Client: The target is a copper-binding protein from Phenylobacterium, possibly a single domain of it: MSSIFGVGVVQAIDVPGGRVTIAYEPIEGINWPAGTMPFQVAKSALLEGVVPGEKVRFRLESQQIADLKPFTPGQNAQGQTPSDRSAAANGAGRRQ

The starting design is a nanobody: EVQLVESGGGLVQPGGSLRLSCAASGFTFSDYQMSWVRQAPGKGLEWIGRIGFFGKTKYNPSLESLVTISRDNSKNTLYLQMNSLRAEDTATYYCARISNTYVPYYNYYNYDVWGQGTTVTVSS

Co-folded model of the target and the binder:
């Protein structure tokens, strides 16, 4: 099987367990319905650079996430965006 | 308990450099991404940048050439190096912990622990 790509919103990151929970949209090409589940990542470094609440694009190999990147609206399945600089602000927040 | 304590602020001349520290305690520091945020007097919060678990950084594009964020997980410490400081960099600087769980509050972001801040004044 070739690579399978998904898109969804990060719900939780489990660094010791090497997992990320994603509320994903239907996965194109395999007729897989939308859902929310934890995914094992192929390596812990993939958890860097994404934050909970962020929309992400991910690639699956052998039921593990092999690539995980921020997703920008209007982005194609290849994961590229015309304005990657805007993703630098995704971690900003308000103090309670 | 869970705390972040910034230090290293003070008075600095224009053109100068300063390194801020953020000491973390009460949690497993290496499990969390961290951010620096600042607030100039009378202004809103301005995001400076964030650093991942293993040191990967992302910066506010308007500040990228002036700042460097680093971390030392063995010392539970986050750092902000600032160079070529100008009067507009006068602000209170906060370190903040990025939650590992999404909390959807009306476009609020995932900062669940904040320090009290350290004040940097750039003046001649």
């Amino acid at each position: 099987m070739s690579s399978i790509f998904g898109v969804g919103v990060v719900q939780a990151i489990d660094v010791p367990g090497g997992r990320v929970t994603i509320a994903y949209e239907p996965i194109e090409g395999i007729n897989w319905p939308a859902g929310t589940m934890p995914f094992q990542v192929a390596k812990s470094a993939l958890l860097e650079g994404v934050v909970p609440g962020e929309k992400v694009r991910f690639r699956l190999e052998s039921q593990q996430i092999a690539d995980l990147k921020p997703f920008t609206p209007g982005q194609n399945a290849q994961g590229q965006t015309p304005s990657d600089r805007s993703a630098a602000a995704n971690g900003a927040g308000r103090r309670q | 308990e869970v705390q972040l304590v910034e230090s290293g602020g003070g008075l600095v001349q224009p053109g100068g450099s300063l390194r801020l520290s953020c000491a973390a305690s009460g949690f497993t520091f290496s499990d969390y991404q961290m951010s620096w945020v600042r607030q100039a007097p009378g202004k809103g919060l301005e995001w400076i940048g964030r650093i991942g678990f293993f040191g990967k950084t992302k910066y506010n594009p308007s500040l990228e050439s002036l700042v460097t964020i680093s971390r030392d997980n063995s010392k539970n410490t986050l750092y902000l190096q600032m160079n070529s400081l100008r009067a507009e960099d006068t602000a209170t600087y906060y370190c903040a912990r990025i939650s590992n769980t999404y909390v959807p509050y009306y476009n609020y972001y995932n900062y669940d622990v904040w320090g009290q801040g350290t004040t940097v004044t750039v003046s001649s």

How does it sit?

Consultant: All structures and binding outcomes here are computed predictions, with nothing measured experimentally. Numbering runs sequentially along each chain and follows no antibody scheme.

The binder's CDR2 meets a short target helix, where the backbone from Phe53 to Lys56 hydrogen-bonds to target Glu48. Binder Gln33 and Arg50 bond to the target backbone nearby, and Asp31 rests against target Pro16. In CDR3, Asn100 and Tyr102 pair backbone to backbone with target strand residues Ile13 and Gln11, while Ile98 and Asn110 meet target loop residues Val51 and Pro52. Framework Trp47 touches target Ala88.

Client: What does Y102D do in CDR3?

Consultant: Predicted affinity falls. Besides its backbone bond, the tyrosine lies against target Gln11, Pro52 and Gly53. Short, charged aspartate probably cannot cover that surface, though the variant cannot be placed reliably enough to read its contacts. The start remains the parent, the design on which the next replacement is made.

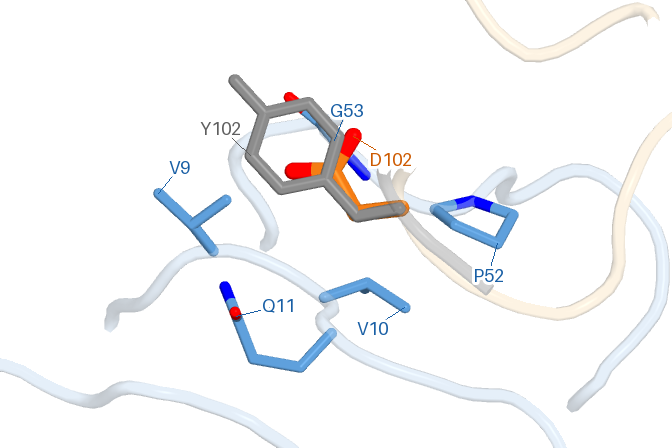
Y102D is overlaid on the parent's pose, with the old side chain gray, the new one orange, and target residues, including Gln11, Pro52 and Gly53, blue. These views use one predicted model apiece and draw its polar contacts as dashes; the text follows the consensus of the predictions, so the two can differ.

Client: And Y111R, further along that loop?

Consultant: Computed binding is about the same, so the parent stays. Neither side chain keeps hold of the target. The pose moves and binder Gln33 loses its bond to target Gly49, at no evident cost.

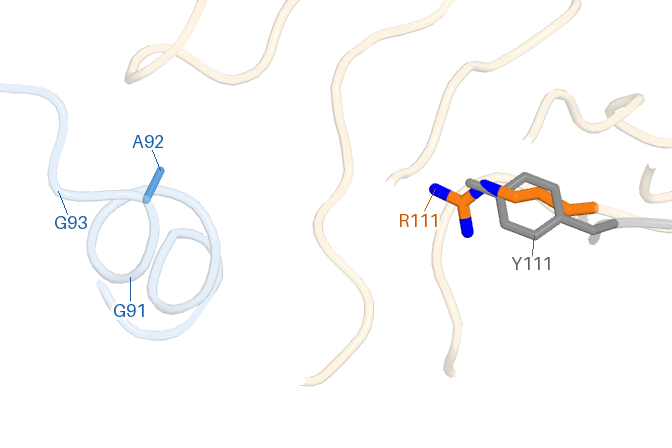
Y111R is shown with target Gly91, Ala92 and Gly93.

Client: What about Y109M, also in CDR3?

Consultant: Predicted affinity holds level, and the replacement is left out. The tyrosine has no lasting partner, while methionine leans on target Arg94. That residue is in a loop near the chain's end, which may be too mobile to reward a contact.

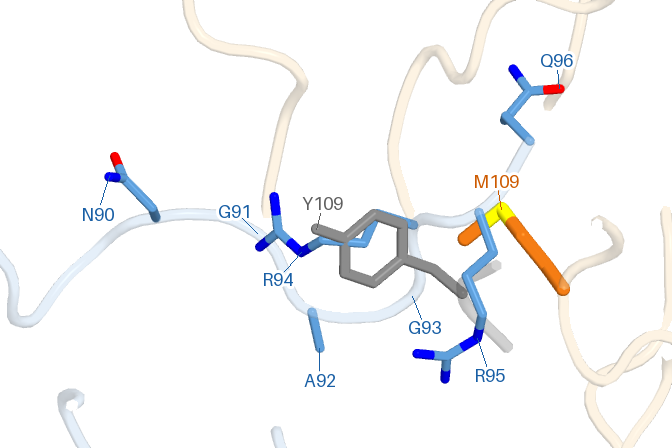
Y109M appears beside the target stretch from Asn90 to Gln96.

Client: How does Q33H fare in CDR1?

Consultant: It is predicted to bind more tightly and becomes the parent. Glutamine bonds to the backbone of target Gly49 and Val50. Histidine bonds to that of Glu48 and Val50, and also presses against Glu48 and Val51. A compact ring that combines hydrogen bonding with packing plausibly suits this junction of helix and loop, even though the pose adjusts and binder Arg50 gives up its bond to target Gly49.

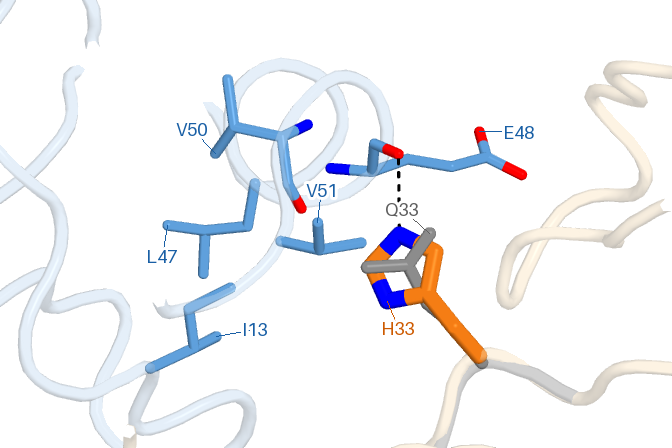
Q33H is shown with the old binder overlaid on the new pose, near target Glu48, Val50 and Val51.

Client: What happens with G52K in CDR2?

Consultant: Computed binding drops sharply, so glycine stays. It only grazes target Glu48, and the lysine variant has no dependable placement. A long side chain may crowd the neighboring binder backbone that holds Glu48, or the loop may need glycine's flexibility.

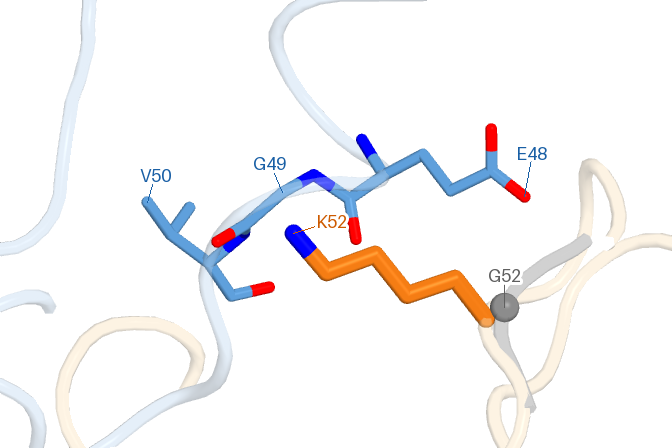
G52K is overlaid on the parent's pose beside target Glu48, Gly49 and Val50.

Client: And Y105G in CDR3?

Consultant: It is expected to make little difference and is not kept. The pose changes, but neither residue engages the target consistently, which may be why losing a whole ring is tolerated.

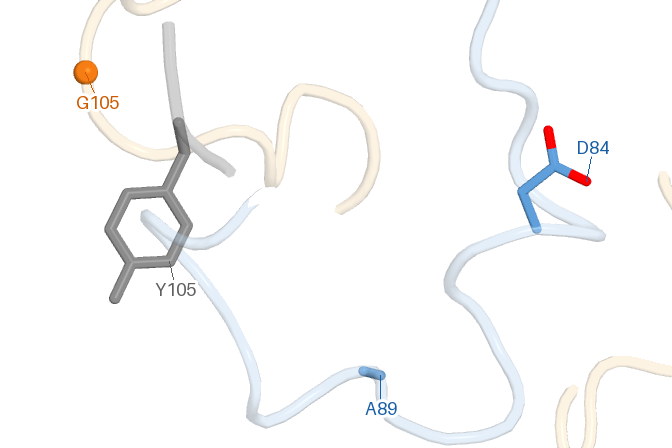
Y105G is drawn with target Asp84 and Ala89.

Client: What does F54L do in CDR2?

Consultant: Predicted affinity rises, making Q33H/F54L the parent. Phenylalanine covers target Ser44, Ala45 and Glu48; leucine leaves Ser44 but keeps the other two and the backbone bond to Glu48. As the binder resettles, His33 reaches target Ile13 and moves a hydrogen bond from the backbone of Glu48 to that of Leu47. Binder Phe53 loses its backbone bond to Glu48. The smaller hydrophobic side chain may let the binder sit more comfortably against the helix.

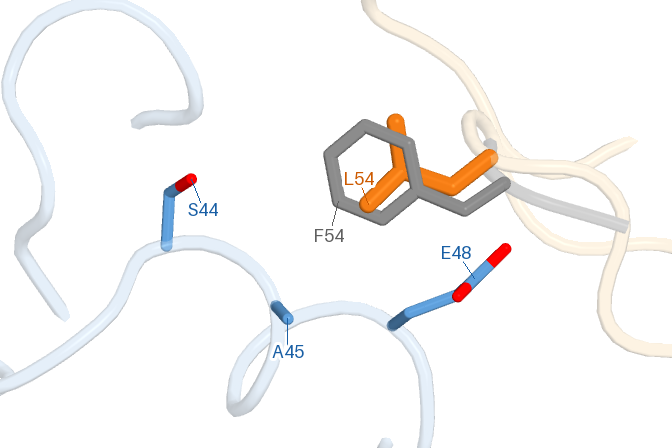
F54L is shown against target Ser44, Ala45 and Glu48.

Client: How about D31F in CDR1?

Consultant: The computed effect is roughly neutral, and aspartate stays. Despite a change of pose, both residues rest on target Val15 and Pro16. The ring might seem a natural match for that nonpolar patch, but it finds no additional partner.

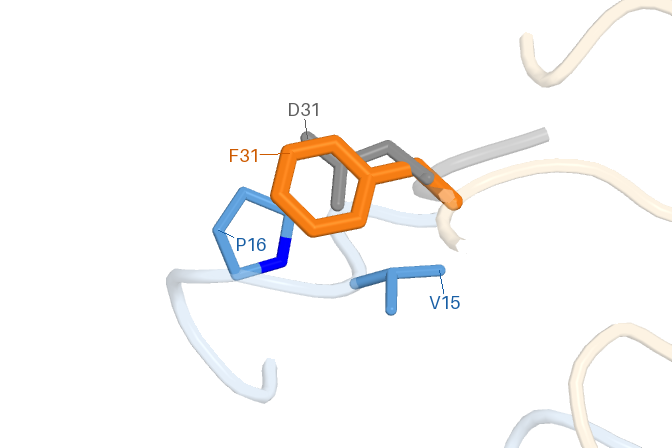
D31F appears next to target Val15 and Pro16.

Client: Back in CDR3, what about Y102Q?

Consultant: This variant is predicted to bind more weakly and is set aside. Glutamine keeps the backbone pairing with target Gln11, adds another hydrogen bond to it and still touches Gly53. Binder Thr101 also meets target Ala12 in the altered pose. However, the contact with target Pro52 disappears. Aromatic rings stack well on proline, so losing the ring could explain both this round and Y102D.

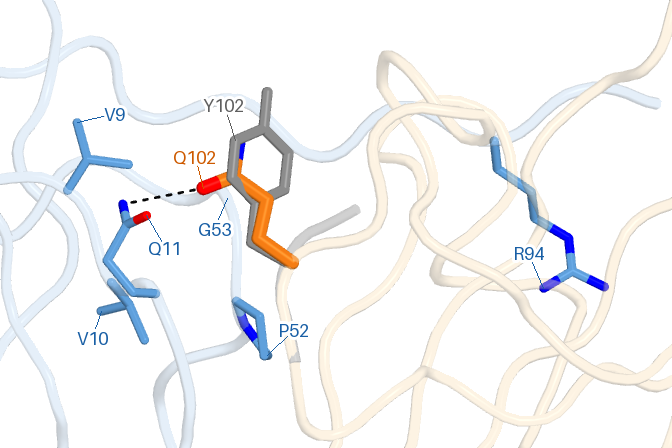
Y102Q is shown with target residues including Gln11, Pro52 and Gly53.

Client: And R50Y in CDR2?

Consultant: It is computed to be unfavorable, so arginine remains. Arginine lies along target Val51, whereas tyrosine trades that contact for a bond to the Glu48 backbone. The binder repositions, bringing its Leu45, Trp47 and Asn107 against target Ala88, Pro82 and Ala87, respectively. Those additions apparently fail to make up for the original fit at Val51.

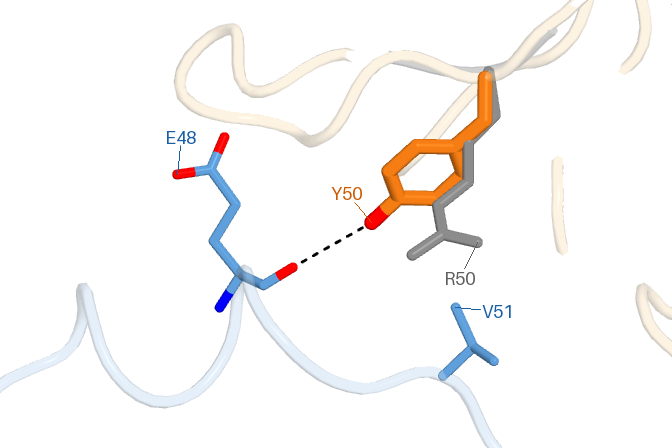
R50Y is shown with the old binder overlaid on the new pose, beside target Glu48 and Val51.

Client: What comes of Y106L in CDR3?

Consultant: Computed binding goes up, and Q33H/F54L/Y106L becomes the parent. The pose moves, but neither tyrosine nor leucine has a persistent target partner, so the contacts do not explain the gain.

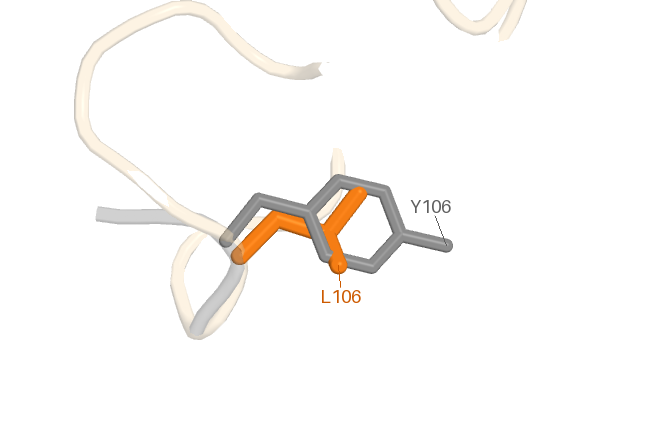
Y106L is shown with the old binder overlaid on the new pose and no target residue near enough to draw.

Client: What does G52K do on this parent?

Consultant: Predicted affinity again falls steeply, and glycine is retained. As before, glycine just brushes target Glu48 and the lysine variant cannot be positioned with confidence. Opposite charges can attract, but there is probably no room here to exploit that.

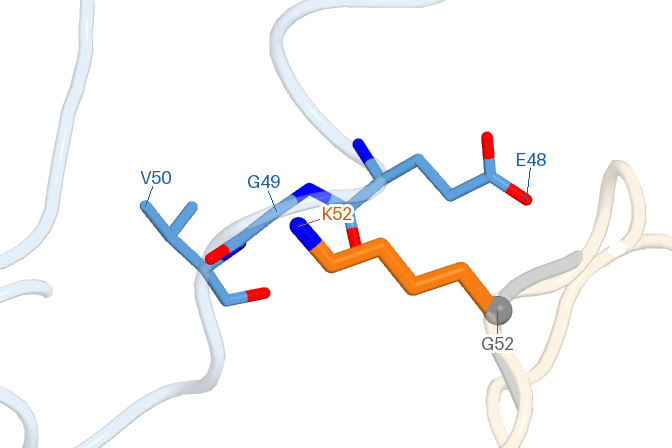
G52K is laid onto this parent's pose near target Glu48, Gly49 and Val50.

Client: And D31F in this background?

Consultant: Once more, predicted binding hardly changes, and the parent stands. The binder shifts, yet phenylalanine meets the same target pair as aspartate, Val15 and Pro16.

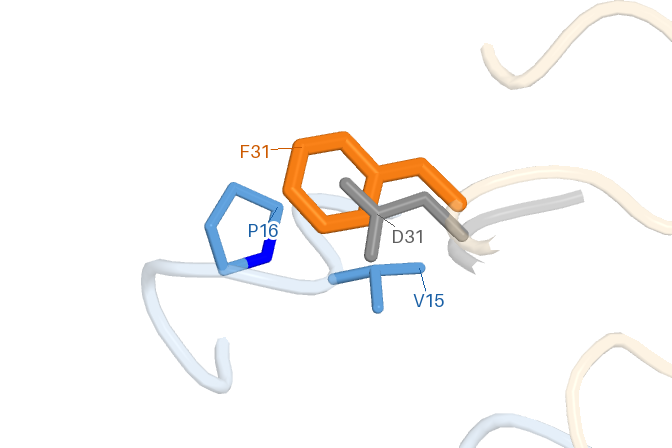
D31F is drawn alongside target Val15 and Pro16.

Client: How does N107G fare in CDR3?

Consultant: It is expected neither to help nor to hurt, and is not carried forward. Asparagine has no stable contact. In the adjusted pose, glycine skims target Asn76, Gln80 and Ala87, presumably too lightly to matter.

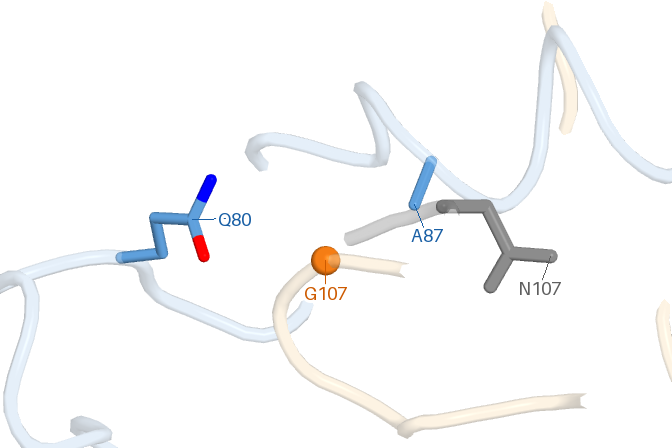
N107G is shown with the old binder overlaid on the new pose, near target Gln80 and Ala87.

Client: What about D31A in CDR1?

Consultant: That replacement is expected to hurt, so aspartate stays. Alanine touches target Val15 but no longer Pro16, and as the pose moves, binder Ile98 comes off target Val51. Since aspartate and phenylalanine fare alike, reach seems to matter more here than charge.

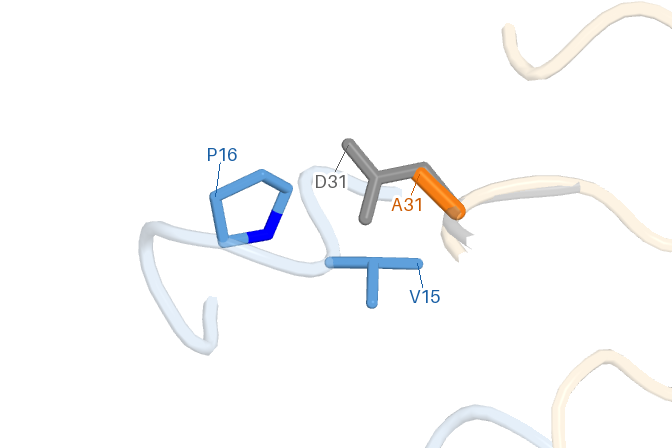
D31A is shown with the old binder overlaid on the new pose, beside target Val15 and Pro16.

Client: And Y109W in CDR3?

Consultant: Predicted affinity is essentially unchanged, and the parent is kept. The pose differs, but neither ring settles on the target. Together with Y109M, this suggests a tolerant position.

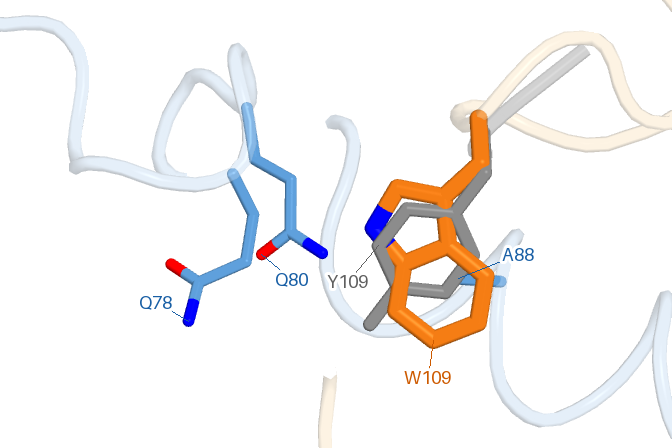
Y109W is shown with the old binder overlaid on the new pose, near target Gln78, Gln80 and Ala88.

Client: Which design comes out best overall?

Consultant: Q33H/F54L/Y106L is predicted to bind far more tightly than the start, with moderate confidence in its modelled interface. Its sequence is: EVQLVESGGGLVQPGGSLRLSCAASGFTFSDYHMSWVRQAPGKGLEWIGRIGFLGKTKYNPSLESLVTISRDNSKNTLYLQMNSLRAEDTATYYCARISNTYVPYLNYYNYDVWGQGTTVTVSS

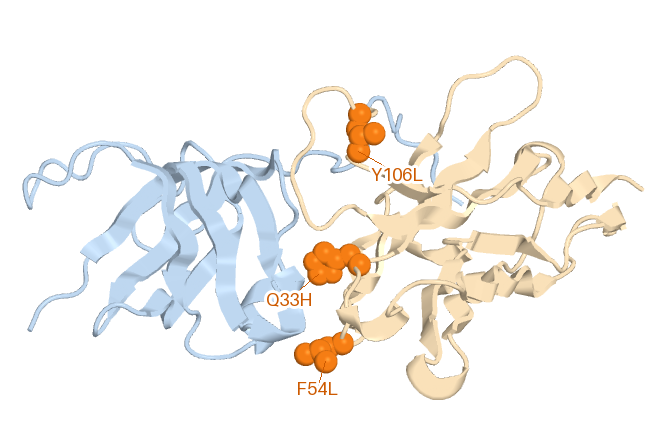
The whole final complex shows the target in pale blue and the binder in pale orange, with the Q33H/F54L/Y106L side chains as orange spheres.

Client: So what does this target want from a binder?

Consultant: The predictions favor backbone hydrogen bonds supported by well-fitted side chains. At the target helix, the backbone of binder residues 54 to 56 holds Glu48, while Phe53 covers target Val15 and Leu47. Around them, the preferred binder residues are leucine over phenylalanine at 54, glycine at 52, and histidine at 33 for both packing and hydrogen bonding.

Along the target strand, binder Asn100 and Tyr102 supply backbone pairing, and 102 appears to need a ring against target Pro52. Binder Arg50 and Ile98 cover target Val51, and position 31 seems to need enough length to span target Val15 and Pro16. Leucine is favored at binder position 106 for unclear reasons, while 105, 107, 109 and 111 tolerate the replacements tried.

The predictions argue most strongly against lysine at 52, and also against alanine at 31, tyrosine at 50, and aspartate or glutamine at 102. At both 50 and 102, trading a nonpolar contact for a new hydrogen bond comes with weaker computed binding.